# Mutating a nanobody against a Haladaptatus ArsR/SmtB transcription factor

The nanobody covered a largely helical surface of its target, an ArsR/SmtB family transcription factor from Haladaptatus, where exposed valines lay among histidines and arginines. All structures and binding effects described here were computed, and none has been tested experimentally.

Target sequence: MVQSESRRLDAVFSALSDRKRRRIIDHLSKETDGTATVSELAALSDDPTHSQVHLRHVHLPRLNETKLVEYDARSETVRYRGNQSLEKVISCCLDSDPAL

Starting nanobody: QVQLVESGGGLAKPGGSLRLSCVATGTSISNGFSGWYRQAPGKDRELVAEILDDGTKKYADSVKGRFTISRDDAKNAVYLQMSDLKSEDTAVYYCNILVKLGDDYDDDYELYWGQGTRVTVSS

In silico complex, binder last:
């Protein structure tokens, strides 16, 4: 129980250390239904073809590990879940990023 | 210096088979994620199949049960066996490799694409 929560916190901090993942979280948290497809997220980039590969293999799997999002690889749909106990930490990271 | 060369494309009839090959030089395919994508005219490039460095294989729903991805580390090559071909499989097929350049915390990756091989499925 304590071990699994500690590993989850490590995953959250690792996920939030990357600017692209912070932009994904920021975007999803502002969507009315909190969802997007890989295609839609990739289209926000200057290079969607490049971005979709990184989303599939790097960013979305790491965000999914945190439970901050739910990523369904079959439908390629991402849903924002957030984390009630970490809400202030997440807000602080997003608010502190001058690039967001 | 990294190059990916696709081959094996061509014309096929519905229900037919083709085998695509992708040979990498300048890097080892065991160092990253490799896959096959395709792009039909006027459409975005889409995932077909991918294989992770541990051998885990993933497929698009539209090709499950018909296509098989594999790799041969000794030949530094990745393959796509296509069976039961359909007209909607018509596209240019690209292989790629996403190579990790640093530690996990760096998230430093380099993506390479081949120039593509055309597959046409028509009756």
């Amino acid at each position: 129980m304590v071990q699994s929560e500690s590993r989850r916190l490590d995953a959250v901090f690792s996920a939030l250390s990357d600017r692209k993942r912070r932009r994904i979280i920021d975007h999803l948290s502002k969507e009315t239904d909190g969802t997007a497809t890989v295609s839609e997220l990739a289209a926000l980039s200057d290079d969607p073809t490049h971005s979709q590969v990184h989303l599939r293999h790097v960013h979305l799997p790491r965000l999914n590990e945190t439970k901050l999002v739910e990523y369904d690889a079959r439908s390629e749909t991402v849903r924002y879940r957030g984390n009630q106990s970490l809400e202030k930490v997440i807000s602080c990271c997003l608010d502190s990023d001058p690039a967001l | 210096q990294v190059q990916l060369v696709e081959s094996g494309g061509g014309l096929a009839k519905p229900g037919g088979s083709l085998r695509l090959s992708c040979v990498a030089t300048g890097t080892s395919i065991s160092n990253g994620f490799s896959g096959w994508y395709r792009q039909a005219p006027g459409k975005d490039r889409e995932l077909v199949a991918e294989i992770l460095d541990d051998g885990t294989k993933k497929y698009a729903d539209s090709v499950k049960g018909r296509f098989t991805i594999s790799r041969d580390d000794a030949k530094n090559a990745v393959y796509l066996q296509m069976s039961d071909l359909k007209s909607e499989d018509t596209a240019v097929y690209y292989c790629n490799i996403l190579v990790k350049l640093g530690d996990d915390y760096d998230d430093d990756y380099e993506l390479y694409w081949g120039q593509g091989t055309r597959v046409t499925v028509s009756s």

Numbering is sequential along each chain and follows no antibody scheme. Mutations always refer to the binder, and each variant was compared with the parent sequence, the best design up to that point.

## Asp104→Ala

This variant was predicted to keep its affinity and was not adopted. In CDR3, Asp104 had made a backbone hydrogen bond to target Arg62, whereas alanine made no steady contact. That bond appeared dispensable.

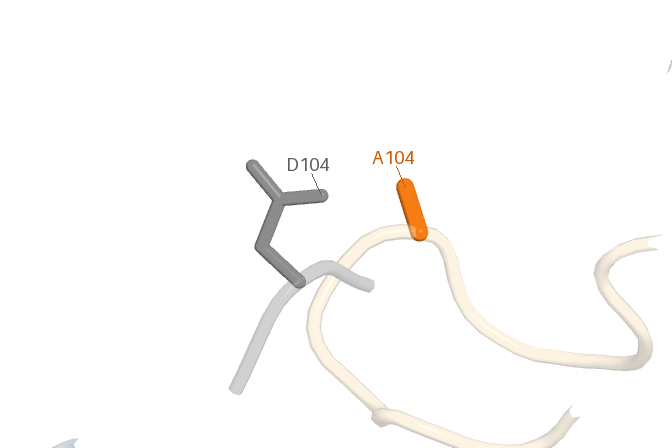
Asp104→Ala, with the old binder overlaid on the new pose and no target residue in range; close-ups show old side chains gray, new ones orange and target residues blue. The close-ups each come from a single predicted structure, whose polar contacts are dashed; the discussion ignores those that don't recur across predictions.

## Leu98→Tyr/Tyr109→Phe

Predicted binding was weaker, and the pair was dropped. In CDR3, Leu98 had rested against target Val53, His54 and His57, and Tyr109 against target Val58. The variant could not be placed reliably. A bulky tyrosine may have crowded position 98, but the mutations were not separated.

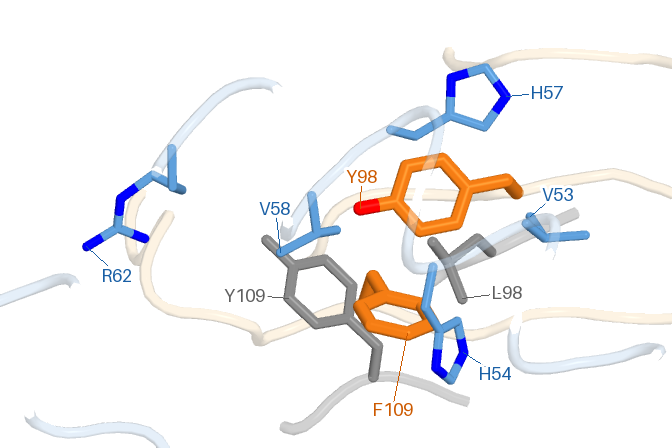
Leu98→Tyr/Tyr109→Phe with target Val53, His54, His57, Val58 and Arg62.

## Glu50→Gln/Leu111→Asn

This variant probably bound far less strongly and was discarded. CDR2 Glu50 had hydrogen-bonded to target His57, while CDR3 Leu111 had covered target His50 and Val53. No dependable pose emerged. Polar asparagine would be a poor cover for valine, although either mutation could have contributed.

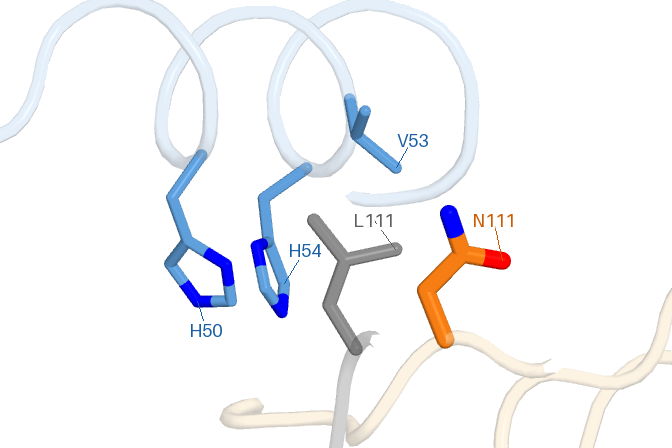
Leu111→Asn with target His50, Val53 and His54.

## Lys58→His/Tyr109→Phe

The binder bearing this pair engaged the target more tightly in the model and became the parent sequence. CDR2 Lys58 had lacked a steady partner. Histidine lay against target Arg74 and Glu76, hydrogen-bonding to Glu76 and the Ala73 backbone, and binder Leu52 also reached Ala73. Phe109 preserved the contact with target Val58. The added CDR2 contacts offered a plausible explanation, though neither mutation was tested alone.

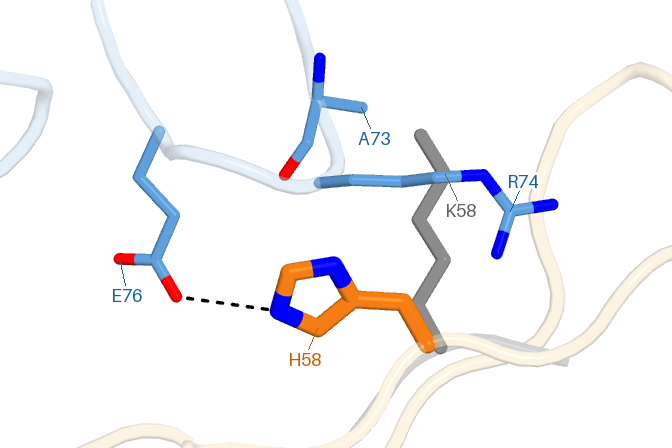
Lys58→His with target Ala73, Arg74 and Glu76, the old binder overlaid on the new pose.

## Leu111→Thr

With this mutation, the binder likely ranked far below the parent sequence, which was retained. Leucine's packing against target His50 and Val53 gave way to an uncertain pose. Threonine is shorter and more polar, so this result, like the asparagine variant, suggested a need for substantial nonpolar surface here.

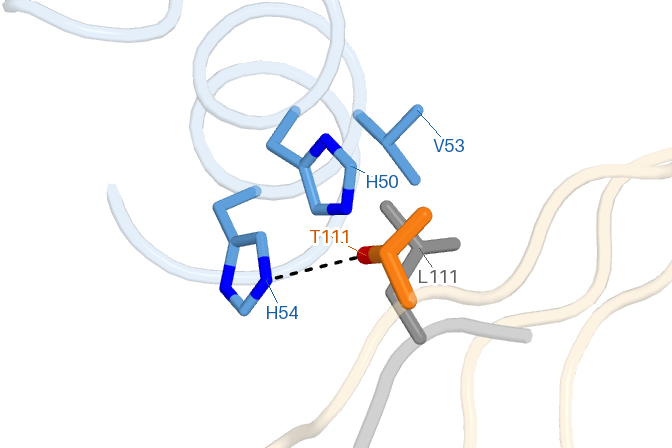
Leu111→Thr with target His50, Val53 and His54.

## Leu98→Val

This variant was predicted to lose much of its affinity and was rejected. It could not be positioned with confidence. Valine is hydrophobic too, but may have been too short to span target Val53, His54 and His57 as leucine had. Together with the tyrosine variant, it pointed to a narrow size preference.

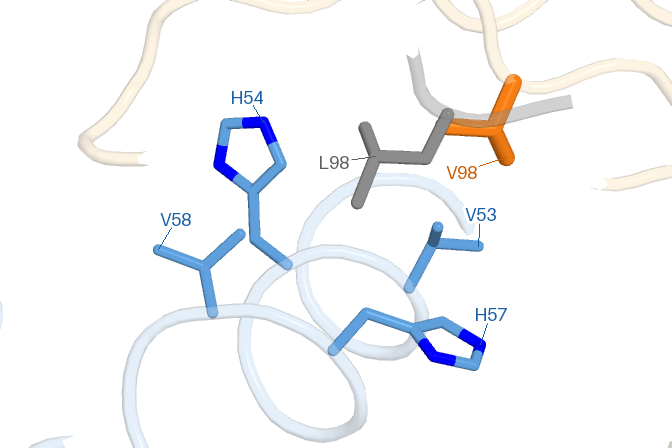
Leu98→Val with target Val53, His54, His57 and Val58.

## Ser34→Leu

Predicted binding improved, and Leu34 was carried forward. Neither residue at this CDR1 position touched the target steadily. Elsewhere, binder Tyr105 gained a backbone hydrogen bond to target Arg62, while binder His58 stopped packing against target Glu76. Any benefit was presumably indirect.

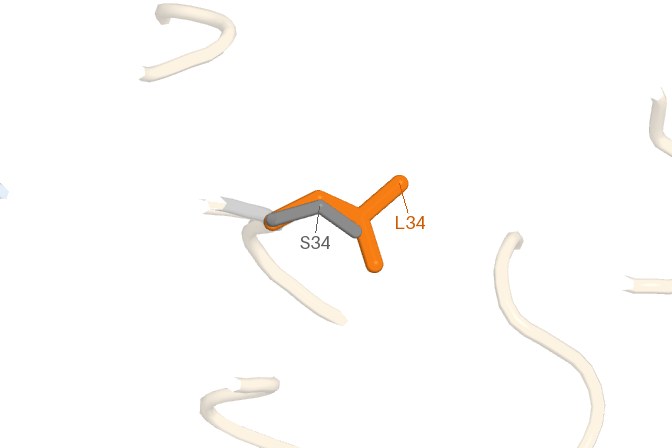
Ser34→Leu, with no target residue close enough to draw.

## Ile51→Val

This variant probably bound about as strongly, leaving the parent sequence unchanged. Both side chains at this CDR2 position only grazed target His57, so removing one carbon apparently cost little.

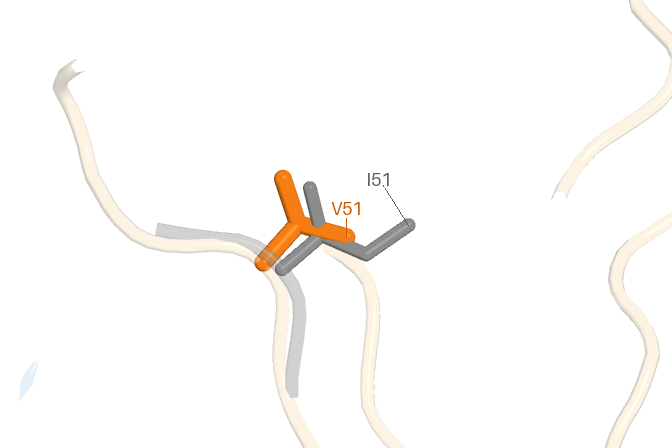
Ile51→Val, with no target residue close enough to draw.

## Asp53→Glu

The modeled binder held the target about as tightly as before, and the mutation was not kept. CDR2 Asp53 had brushed target His57 and Pro61, while the longer glutamate approached the similarly charged target Glu65. Binder Asp106 gained salt bridges to target Arg21 and Arg62, and binder Arg45 lost its backbone hydrogen bond to target Gln52. These changes may have canceled out.

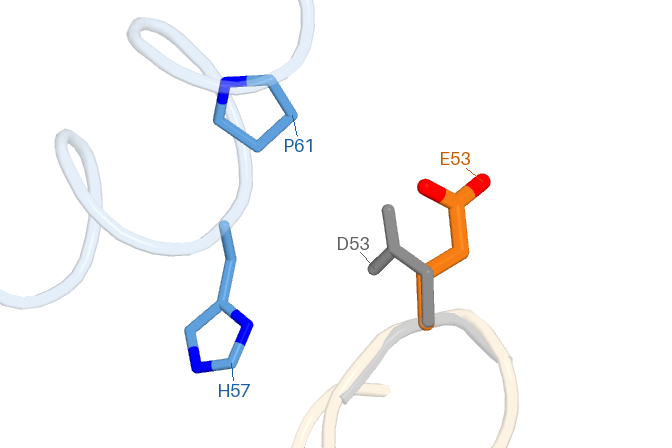
Asp53→Glu with target His57 and Pro61.

## Phe33→Leu/Asp107→Ser

This pair likely placed the binder far below the parent sequence and was dropped. In CDR1, leucine retained phenylalanine's contact with target His57. In CDR3, Asp107 had formed salt bridges with target Arg21 and Arg62 and touched Val58, despite lying near the target's acidic Asp18. Serine kept none of these contacts, and binder Leu52 and His58 lost their hold on target Ala73 and Arg74. The missing charge was a plausible cause, but was not isolated.

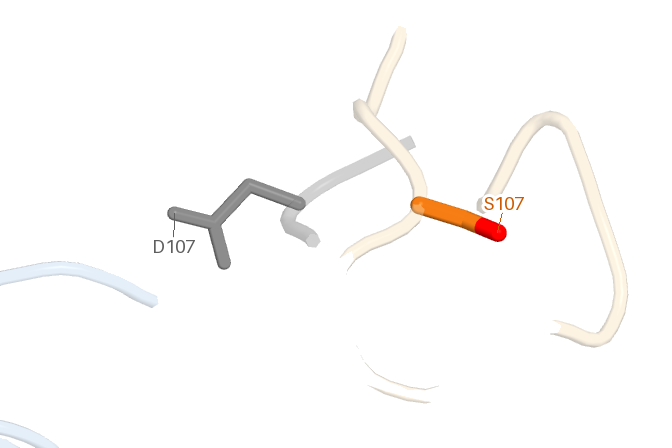
Asp107→Ser, with the old binder overlaid on the new pose and no target residue in range.

## Ile29→Val/His58→Glu/Phe109→Tyr

This variant lost predicted affinity and was set aside. CDR1 position 29 stayed off the target, and Tyr109 still met target Val58. Glu58 touched target Arg74 but lacked histidine's hydrogen bonds to Ala73 and Glu76. Binder Glu50 gained a salt bridge to target Arg56, but framework Tyr37 and Arg45 lost contacts with target Gln52, and Tyr37 its bond to Arg56. Binder Lys64 also approached the like-charged target Arg74. The losses apparently outweighed the gain.

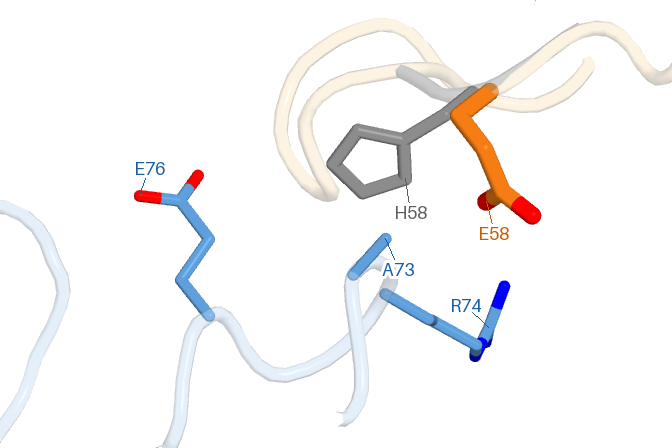
His58→Glu with target Ala73, Arg74 and Glu76.

## Ile51→Phe/Lys57→Leu

Computed binding was stronger, and both CDR2 mutations entered the parent sequence. Phe51 only skimmed target His57, as isoleucine had, and neither residue at binder position 57 made steady contact. The contacts did not explain the improvement.

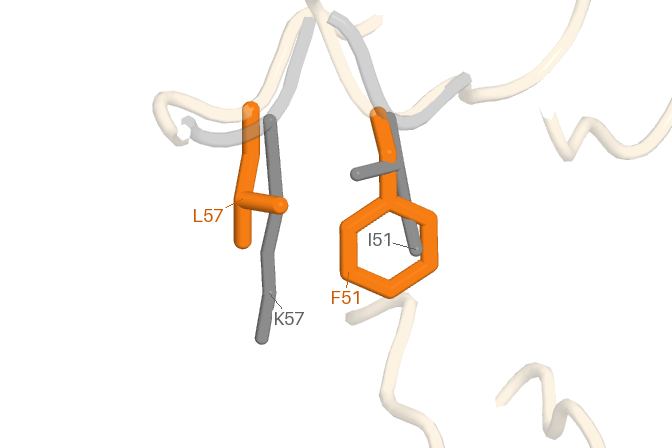
Ile51→Phe/Lys57→Leu, with no target residue close enough to draw.

## Asp106→Pro

This variant probably bound equally well and was not adopted. Aspartate and proline both made only marginal contact with target Arg62, while binder Glu50 gained a salt bridge to target Arg56. This CDR3 position seemed not to need its charge.

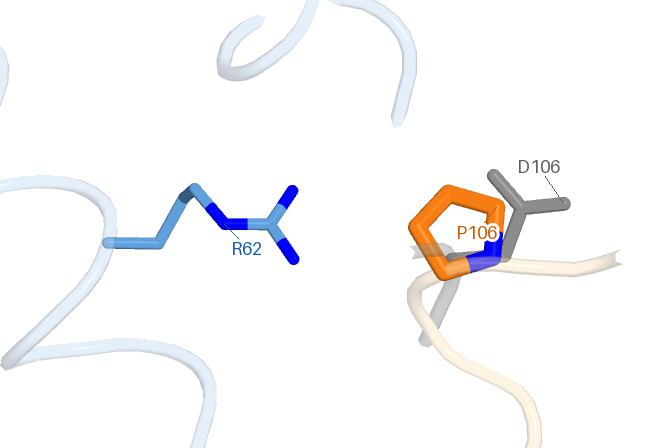
Asp106→Pro with target Arg62.

## His58→Glu/Asp107→Arg

The binder bearing these mutations was predicted to engage far less tightly and was discarded. Glu58 traded histidine's hydrogen bonds for a salt bridge to target Arg74. Binder Glu50 again paired with target Arg56, and the same Tyr37 and Arg45 contacts disappeared. In this parent sequence, Asp107 showed only its proximity to target Asp18, and arginine found no steady partner. A positive charge may have been unwelcome near target Arg21 and Arg62, though the two effects could not be separated.

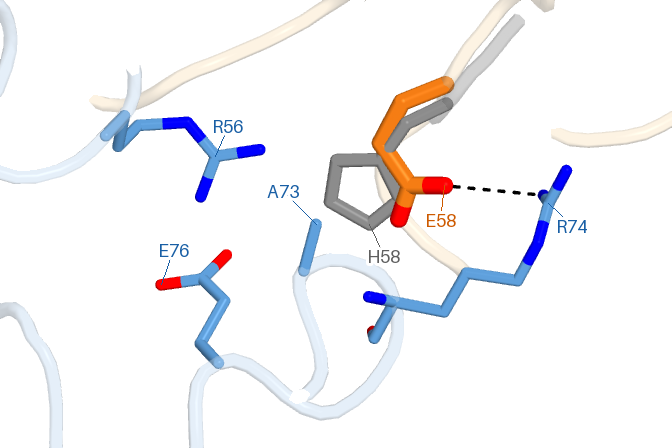
His58→Glu with target Arg56, Ala73, Arg74 and Glu76.

## Ser30→Arg/His58→Arg/Phe109→Tyr

With these mutations, the binder likely ranked below the parent sequence, which stood. CDR1 position 30 remained without steady contact, and Tyr109 kept touching target Val58. Arg58 formed a salt bridge to target Glu76, but gave up the Ala73 and Arg74 contacts and approached the positive target Arg56. Neutral histidine may have suited this mixed-charge patch better than either charged replacement.

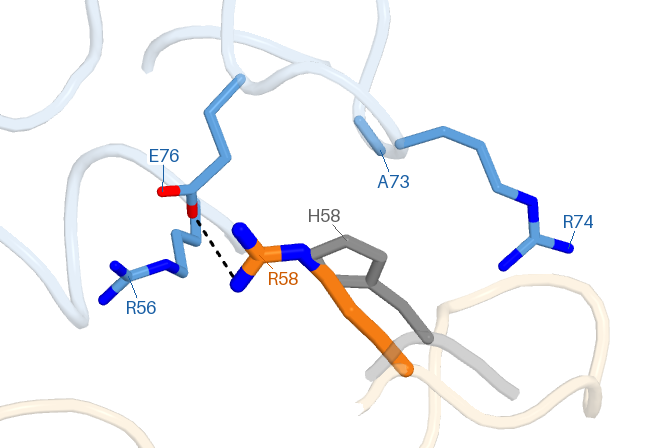
His58→Arg with target Arg56, Ala73, Arg74 and Glu76.

## Gly32→Ala/Glu50→Asn/Asp53→Asn

This variant gained predicted affinity and was adopted. CDR1 position 32 made no steady contact either way. Asn50 gave up glutamate's hydrogen bond to target His57 and only grazed that residue and Arg56. Asn53, replacing an aspartate that lacked steady contact, packed against target His57 and hydrogen-bonded to both its side chain and backbone. Binder His58 lost its bond to target Glu76. An amide can both donate and accept hydrogen bonds, which may have helped at position 53, but credit belonged to the combination.

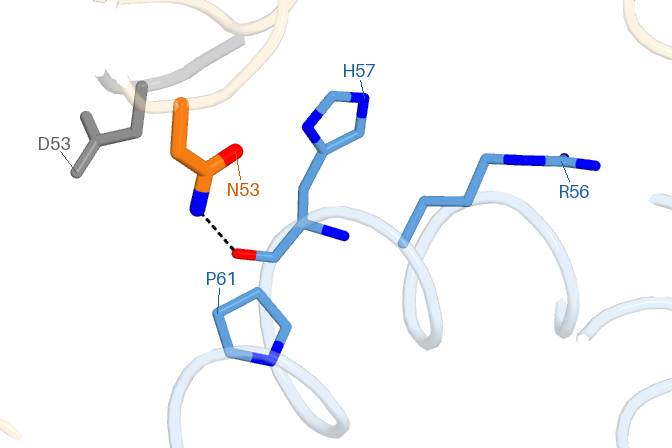
Asp53→Asn with target Arg56, His57 and Pro61.

## What the target wants from a binder

The last variant was the best overall, with a confidently modeled interface and far stronger predicted binding than the start. It carried Gly32→Ala/Ser34→Leu/Glu50→Asn/Ile51→Phe/Asp53→Asn/Lys57→Leu/Lys58→His/Tyr109→Phe.

Final nanobody: QVQLVESGGGLAKPGGSLRLSCVATGTSISNAFLGWYRQAPGKDRELVANFLNDGTLHYADSVKGRFTISRDDAKNAVYLQMSDLKSEDTAVYYCNILVKLGDDYDDDFELYWGQGTRVTVSS

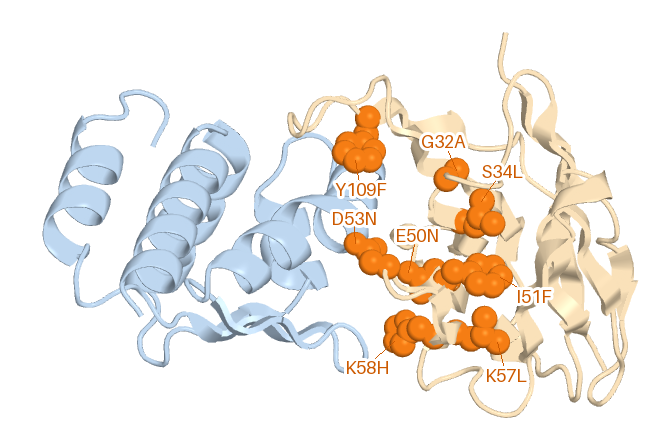
The final complex, with the target pale blue, the binder pale orange and side chains that differ from the start as orange spheres.

The predictions most clearly favored leucines at binder positions 98 and 111, covering target Val53 and the neighboring histidines. Around them, binder Phe33 met target His57 and Phe109 met target Val58. Framework Tyr37, Arg45, Leu47 and Trp113, never mutated, covered target Thr49, Gln52, Val53 and Arg56.

At the edges, the models favored an acidic residue at binder position 107 facing target Arg21 and Arg62, asparagine at 53 against target His57, and histidine at 58 beside target Arg74 and Glu76. These preferences all rested on combined mutations. In the final model, binder Leu52, Thr56 and the Leu57 backbone also engaged target Arg74. Leu34 helped without steady contact, while positions 104 and 106 tolerated losing their charge.

The predictions argued against shortening either central leucine and, less directly, against tyrosine at binder position 98, glutamate or arginine at 58, and removing the acid at 107.